# Reshaping a nanobody against a phage head-tail connector protein

The target is a phage gp6-like head-tail connector protein from Bacillota, possibly a single domain of it.

Target sequence: MALPEGLLDDVKNYVDMTWEDPESEKKLSGIIARGMAYINRIAGSEQDFTEEAKPRELLFDYVRYVRAGALDEYVKNYLPELLALQIDRKVERYADQQTPAE

Starting nanobody: EVQLVESGGGTVQPGGSLRLSCEVSGTIKEGYLTGWDRQAPGKQRELVATIASSGYTAYADSVKGRFAISRDKDKNTVYLEMNNLKPEDTAVYYCDVFDLLNTDPDADDSWGQGTQVTVSS

Predicted structure:
Amino acid sequence: MALPEGLLDDVKNYVDMTWEDPESEKKLSGIIARGMAYINRIAGSEQDFTEEAKPRELLFDYVRYVRAGALDEYVKNYLPELLALQIDRKVERYADQQTPAE
Amino acid sequence: EVQLVESGGGTVQPGGSLRLSCEVSGTIKEGYLTGWDRQAPGKQRELVATIASSGYTAYADSVKGRFAISRDKDKNTVYLEMNNLKPEDTAVYYCDVFDLLNTDPDADDSWGQGTQVTVSS
Repeated sequence: MALPEGLLDDVKNYVDMTWEDPESEKKLSGIIARGMAYINRIAGSEQDFTEEAKPRELLFDYVRYVRAGALDEYVKNYLPELLALQIDRKVERYADQQTPAE
Repeated sequence: EVQLVESGGGTVQPGGSLRLSCEVSGTIKEGYLTGWDRQAPGKQRELVATIASSGYTAYADSVKGRFAISRDKDKNTVYLEMNNLKPEDTAVYYCDVFDLLNTDPDADDSWGQGTQVTVSS
């Protein structure tokens, strides 16, 4: 799965990974891909992680917590936001349906 | 694997109340969201209420203030108290479980068989 352009670099900056290490970048890319899939499953649709919005915030913090072996703490700390994303998925699907055919 | 059995549906007049029950087989795990979806004829399924293992609850705007979700840990049962029912609440209501700690991208929710709620004069 290819990441959106620039996302790896943005996450590297967020987690303070300032060095060039292909092995560390591959591992980070895997965590990012899993995080995208995780948030998409909660939201019920593919999210745009390149926009400055809640899905991107949730992804970046997912990566930080998973690198620390703390997914359970992530869920506890972000439960209100994760639930808001899940409850609101009806609204996002309606907005997507209104996108003009171009 | 979790199995879910819904009950409590029926027909009521506008303004009436019903309580739905969802009996959950097995142990409720830390990451579980147990909730209620509904699907009206010709409409897409929507999540209306959910409760986390911690007791935290969330509601769709269309039911806030009218519906209340709760859990009885001794009976392993989740309830949906529906008050001030309106015709637009008519739907099949499904209990579901979503595991927030399941990282499998292909994971599906567990669902019950559904219970009909009809609000009509």

Numbering is sequential along each chain, not an antibody scheme. Every structure and binding outcome here is computed, and none has been tested experimentally.

The starting nanobody lies across the target's helices. CDR3 covers the target's Tyr38, Arg41, Ile42, Leu71, Asp72 and Val75, while CDR2 rests on its Leu79, Pro80 and Leu83. CDR1 adds contacts with the target's Lys76 and Leu83, and the framework reaches its Gln86, Ile87 and Lys90. Each round makes replacements in the parent, the best design so far.

## Round 1: D108E

The binder's Asp108, in CDR3, has no steady contact with the target. Carrying D108E, the binder is predicted to bind like the parent, which stays. The longer glutamate finds no lasting partner either.

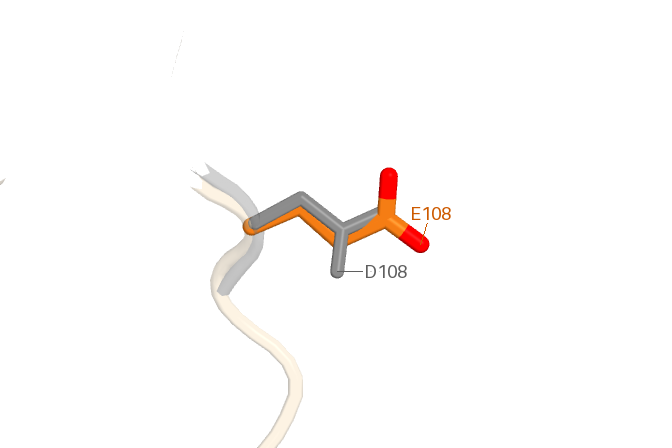
D108E, with the old binder overlaid on the new pose, the old side chain gray, the new one orange and no target residue (blue in other close-ups) near enough to draw. In every panel, a dashed line is a polar contact in that particular model; the text counts only contacts that most of the models share.

## Round 2: F98Y/L101E

In CDR3, Phe98 packs against the target's Arg41 and Ile42, and Leu101 against its Leu71, Asp72 and Val75. The F98Y/L101E complex is predicted to be far weaker, and the parent stays. No reliable pose emerges. Glutamate may be repelled by the target's Asp72, though the added hydroxyl at 98 could also matter.

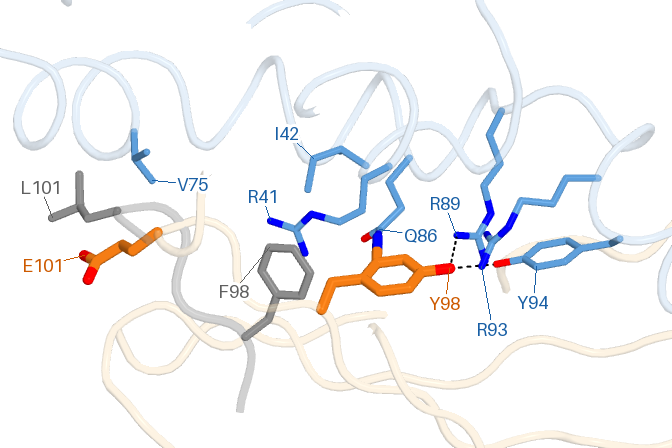
F98Y/L101E with target residues including Arg41, Ile42 and Val75.

## Round 3: L33Q/L100F/P105L

CDR1's Leu33 rests on the target's Leu83. In CDR3, Leu100 contacts the target's Ile42 and Val75 and makes a backbone hydrogen bond to its Tyr38, while Pro105 grazes its Ala37 and Arg41. With L33Q/L100F/P105L applied, predicted binding falls sharply, so the parent is kept. The pose is uncertain; lost hydrophobic contact, crowding or a looser loop could each contribute.

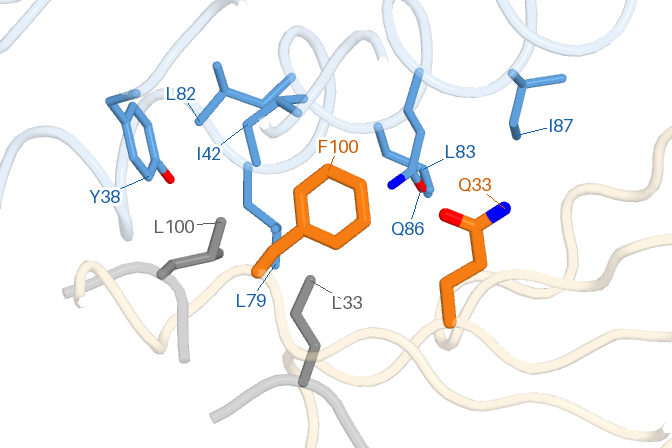
L100F and L33Q with target residues including Tyr38, Ile42 and Leu83.

## Round 4: A58V/N102T

CDR2's Ala58 touches the target's Leu83, and CDR3's Asn102 makes a backbone hydrogen bond to its Arg41. Carrying A58V/N102T, the binder is expected to bind worse than the parent, which remains. The pose shifts: Val58 meets the target's Ile87, and Thr102 touches Arg41 without the bond. New contacts with the target's Lys90 and Tyr94 apparently cannot offset packing lost at its Val75, Leu83 and Gln86.

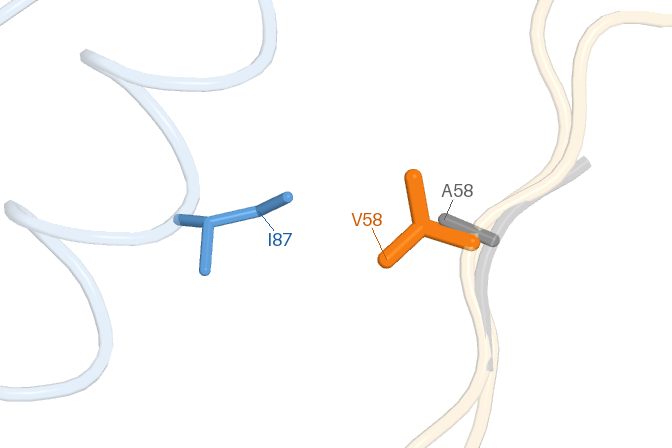
A58V beside the target's Ile87, with the old binder overlaid on the new pose.

## Round 5: L101A/D104S

The binder's Leu101 covers the target's Leu71, Asp72 and Val75, while Asp104 only brushes its Arg41. The L101A/D104S complex is modelled as less tight, and the parent stays. No dependable pose is found. Alanine may be too small for this patch, although removing a negative charge near Arg41 could also hurt.

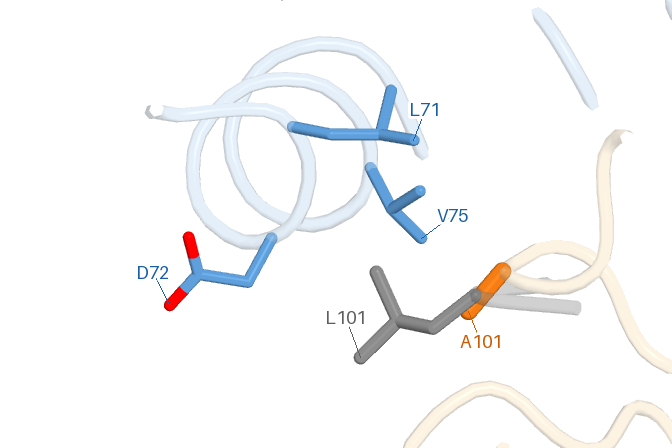
L101A with the target's Leu71, Asp72 and Val75.

## Round 6: Y56L/L101M

CDR2's Tyr56 lies on the target's Leu79, Pro80 and Leu83, and Leu101 on its Leu71, Asp72 and Val75. With Y56L/L101M applied, predicted binding is enhanced, making this the new parent. Both new residues keep the same partners, while the binder's Thr50 and Ala58 leave Leu83. Leucine and flexible methionine may fit these largely nonpolar patches better, but their contributions cannot be separated.

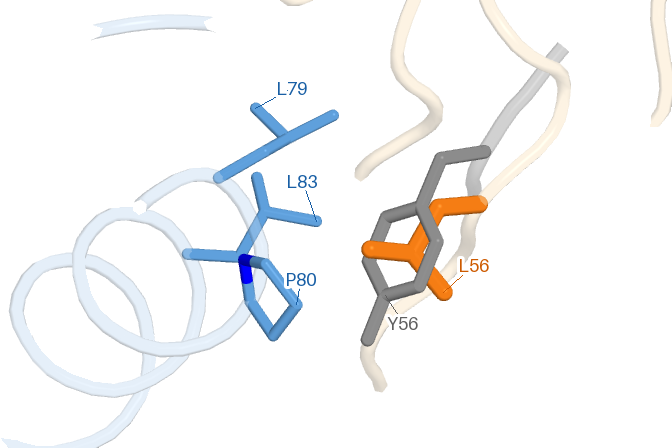
Y56L with the target's Leu79, Pro80 and Leu83.

## Round 7: A52L/T57Y

In CDR2, Ala52 sits against the target's Leu79, and Thr57 skims its Leu83. Carrying A52L/T57Y, the binder is predicted to bind far worse, so neither replacement is kept. The model cannot place it confidently. Both side chains grow, possibly crowding CDR2 off the helix.

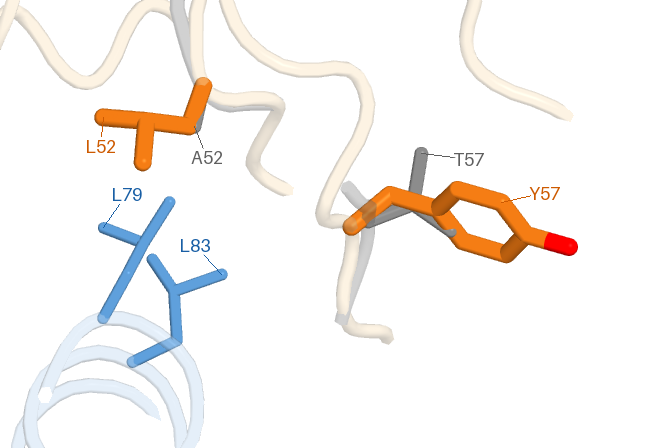
A52L/T57Y overlaid on the parent's pose, with the target's Leu79 and Leu83.

## Round 8: L56E/M101I/T103V

The binder's Leu56 covers the target's Leu79, Pro80 and Leu83, Met101 its Leu71, Asp72 and Val75, and CDR3's Thr103 its Tyr38. The L56E/M101I/T103V complex is computed to be less tight, and the parent stays. Glu56 loses Pro80, and Ile101 keeps only Val75. Val103 adds contact with the target's Arg41, but two backbone hydrogen bonds to that arginine disappear. Thinner packing and a charge on a nonpolar patch are plausible costs.

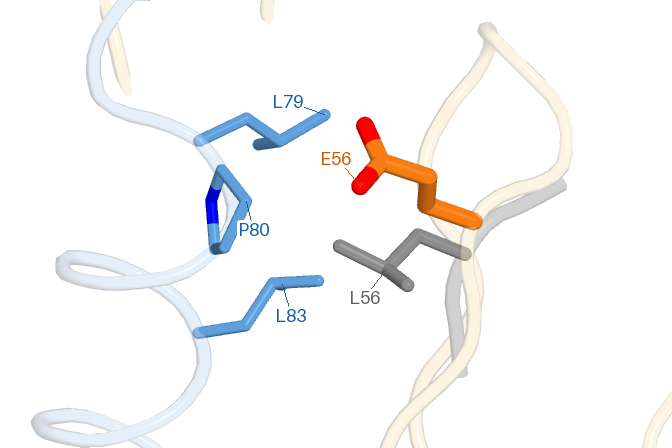
L56E with the target's Leu79, Pro80 and Leu83.

## Round 9: T103D

The binder's Thr103 packs against the target's Tyr38. With T103D applied, binding is predicted to improve, and the variant becomes the parent. Asp103 forms a salt bridge with the target's Arg34, hydrogen-bonds to its Tyr62 and packs against its Tyr38, Tyr62 and Leu71. The binder's Pro105 also reaches Arg34. Pairing a carboxylate with a positive charge and a hydroxyl probably outweighs the losses, which include a backbone bond to the target's Arg41.

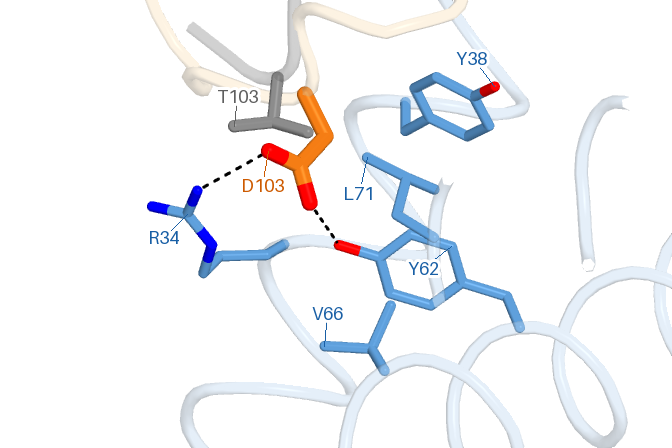
T103D with the target's Arg34, Tyr38, Tyr62, Val66 and Leu71.

## Round 10: M101L/D103V

The binder's Met101 spans the target's Leu71, Asp72 and Val75, and Asp103 bonds to its Arg34 and Tyr62. Carrying M101L/D103V, the binder is expected to bind worse than the parent, which is retained. Leu101 holds only Val75, and Val103 merely grazes Leu71. Valine cannot make aspartate's polar bonds, likely part of the cost.

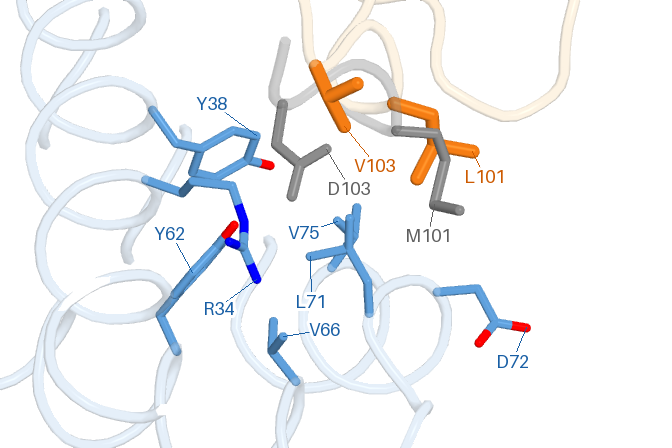
M101L/D103V with target residues including Arg34, Tyr62, Leu71 and Val75.

## Round 11: L33A/S54Y/D109H

The binder's Leu33 contacts the target's Leu83, CDR2's Ser54 brushes its Leu79, and CDR3's Asp109 forms salt bridges with its Arg41 and Arg89. The L33A/S54Y/D109H complex is predicted to be much weaker, leaving the parent in place. No trustworthy pose results. Shrinking the leucine and removing the acid are both plausible causes, as is the bulk of tyrosine.

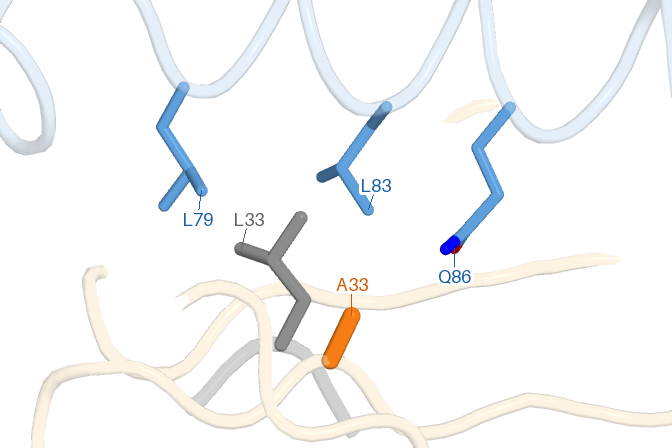
L33A with the target's Leu79, Leu83 and Gln86.

## Round 12: T34I/M101H

CDR1's Thr34 has no steady target contact, while Met101 touches the target's Leu71, Asp72 and Val75. With T34I/M101H applied, modelled binding is enhanced, and both replacements carry forward. Ile34 also lacks a steady contact, and His101 keeps Asp72 and Val75 but loses Leu71. Histidine's polar ring may suit the neighboring acid, but the contacts alone do not explain the gain.

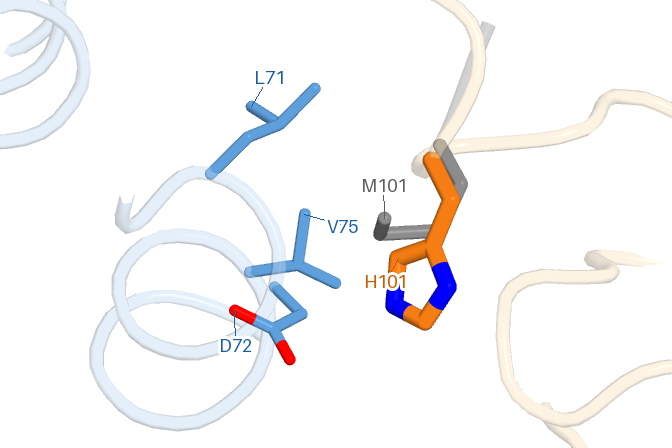
M101H with the target's Leu71, Asp72 and Val75.

## Round 13: A52L/D103Y

The binder's Ala52 meets the target's Leu79, and Asp103 bonds to its Arg34 and Tyr62. Carrying A52L/D103Y, the binder is predicted to bind far worse, and the parent stays. As in the earlier A52L variant, the pose is unreliable. Position 52 may have little room, but tyrosine at 103 also adds bulk and removes the charge.

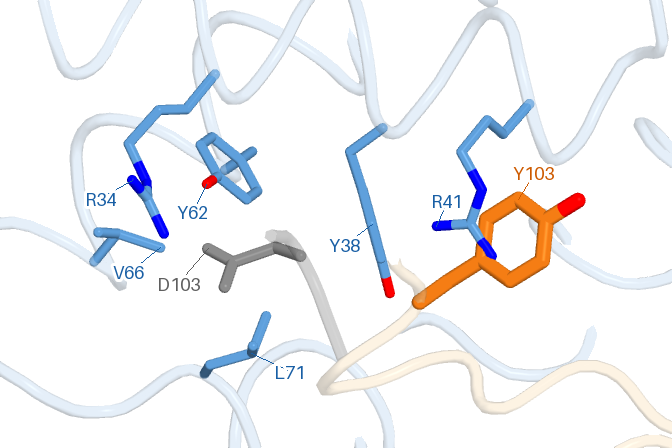
D103Y overlaid on the parent's pose, with target residues including Arg34, Tyr38 and Tyr62.

## Round 14: Y59R/D103T/D109E

CDR2's Tyr59 grazes the target's Ile87, Asp103 bonds to its Arg34 and Tyr62, and Asp109 pairs with its Arg41. The Y59R/D103T/D109E complex is computed to be far less tight, so the parent remains. Arg59 stays peripheral, Glu109 pairs with the target's Arg89 instead, and Thr103 only brushes its neighbors. Losing the bonds at 103 probably contributes.

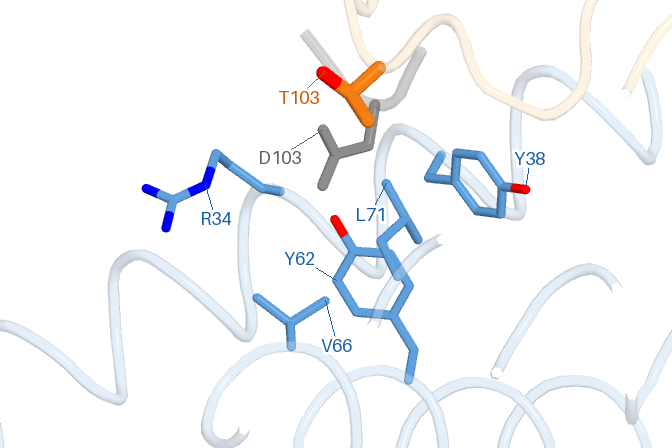
D103T with target residues including Arg34, Tyr38 and Tyr62.

## Round 15: D103P/D109F

The binder's Asp103 and Asp109 form salt bridges with the target's Arg34 and Arg41, respectively. With D103P/D109F applied, predicted binding is greatly reduced, and the parent is kept. The pose shifts, putting Pro103 on the target's Tyr38 and Arg41, and Phe109 on its Arg93. Both bridges vanish, as does the backbone bond from the binder's Asn102, suggesting that packing is a poor substitute here.

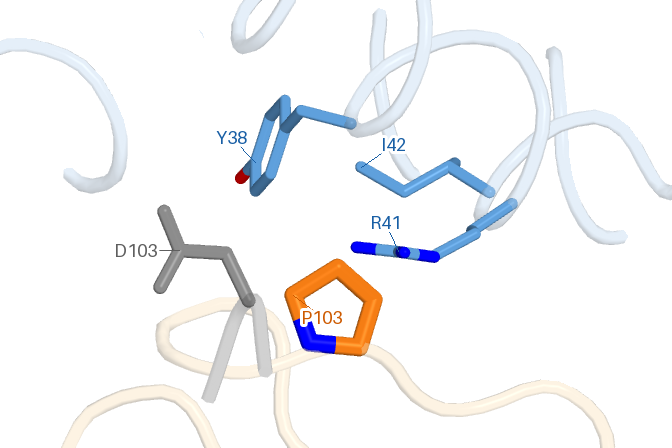
D103P with the target's Tyr38, Arg41 and Ile42, the old binder overlaid on the new pose.

## Round 16: Y59H

The binder's Tyr59 lightly touches the target's Ile87. Carrying Y59H, the binder is expected to bind like the parent, which stays. Histidine makes the same glancing contact, so little seems to depend on which ring sits here.

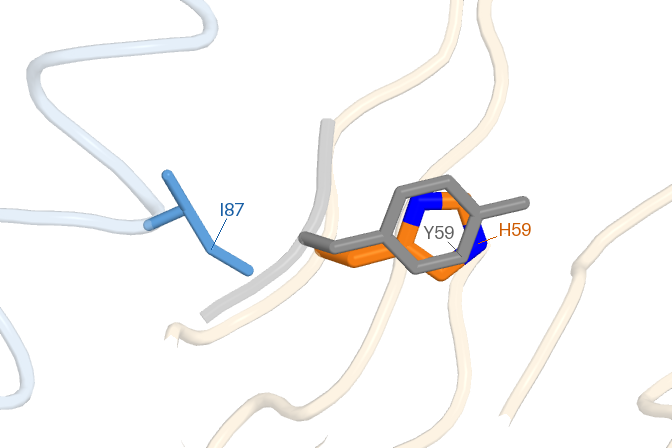
Y59H beside the target's Ile87.

## Round 17: S54N/F98L/D108E

The binder's Ser54 skims the target's Leu79, Phe98 packs against its Arg41 and Ile42, and Asp108 has no steady partner. The S54N/F98L/D108E complex is predicted to be tighter and becomes the parent. Asn54 and Leu98 keep the same partners, and Glu108 grazes Arg41. The binder's Thr50 regains the target's Leu83 and hydrogen-bonds to its Gln86, while Leu100 reaches its Leu82. The smaller residue at 98 may allow closer seating, though no variant isolates it; D108E alone made little difference earlier.

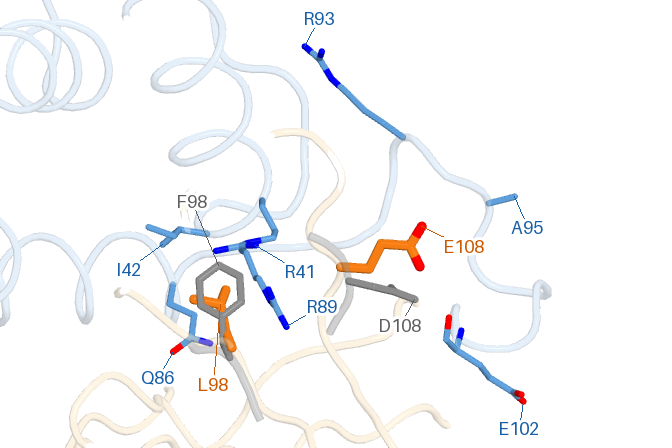
F98L and D108E with target residues including Arg41, Ile42, Gln86 and Arg89.

## Round 18: D96E/L98I/L100F

In CDR3, Asp96 pairs with the target's Arg89, Leu98 rests on its Arg41 and Ile42, and Leu100 on its Ile42, Val75 and Leu82. With D96E/L98I/L100F applied, predicted binding drops steeply, and the parent stays. Glu96 loses the salt bridge, and Ile98 only brushes the target. Phe100 adds the target's Leu79, but the binder's Thr50 and Ala52 lose their contacts, perhaps because the ring props CDR2 away.

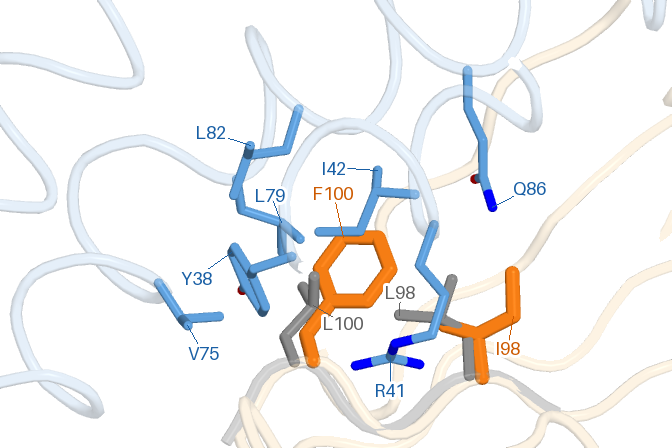
L98I and L100F with target residues including Arg41, Ile42, Val75 and Leu79.

## The resulting design

The best design comes from round 17 and carries T34I/S54N/Y56L/F98L/L101H/T103D/D108E. It is predicted to bind far better than the starting nanobody, with a confidently modelled interface.

Final sequence: EVQLVESGGGTVQPGGSLRLSCEVSGTIKEGYLIGWDRQAPGKQRELVATIASNGLTAYADSVKGRFAISRDKDKNTVYLEMNNLKPEDTAVYYCDVLDLHNDDPDAEDSWGQGTQVTVSS

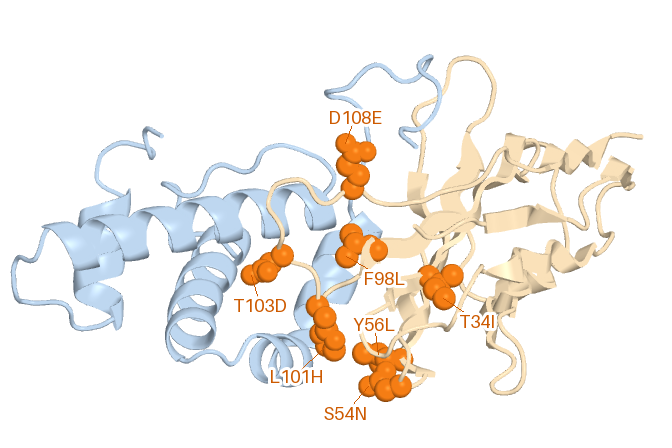
The final complex, with the target pale blue, the binder pale orange and side chains that differ from the start as orange spheres.

## What this target wants from a binder

The predictions favor aspartate at binder position 103, the only gain traced to a single replacement. It hydrogen-bonds to the target's Tyr62 and packs against its Tyr38 and Leu71; its earlier salt bridge with Arg34 is not evident in the final model. They also favor keeping the binder's Asp96 and Asp109 opposite the target's Arg89 and Arg41, along with the backbone bonds from positions 100 and 102 to its Tyr38 and Arg41.

On the nonpolar surfaces, the models favor leucine at binder positions 98 and 100, over the target's Ile42, and at 33 and 56, over its Leu83. The binder's Thr50 supplies a hydrogen bond to the target's Gln86, and histidine or methionine at 101 suits the target's Asp72 and Val75.

The predictions disfavor removing or lengthening the contacting aspartates, placing acids at binder positions 56 or 101, enlarging Ala52 or Leu100, and replacing Leu33 with a small or polar residue. Each of these cautions comes from combined replacements, so individual blame remains uncertain.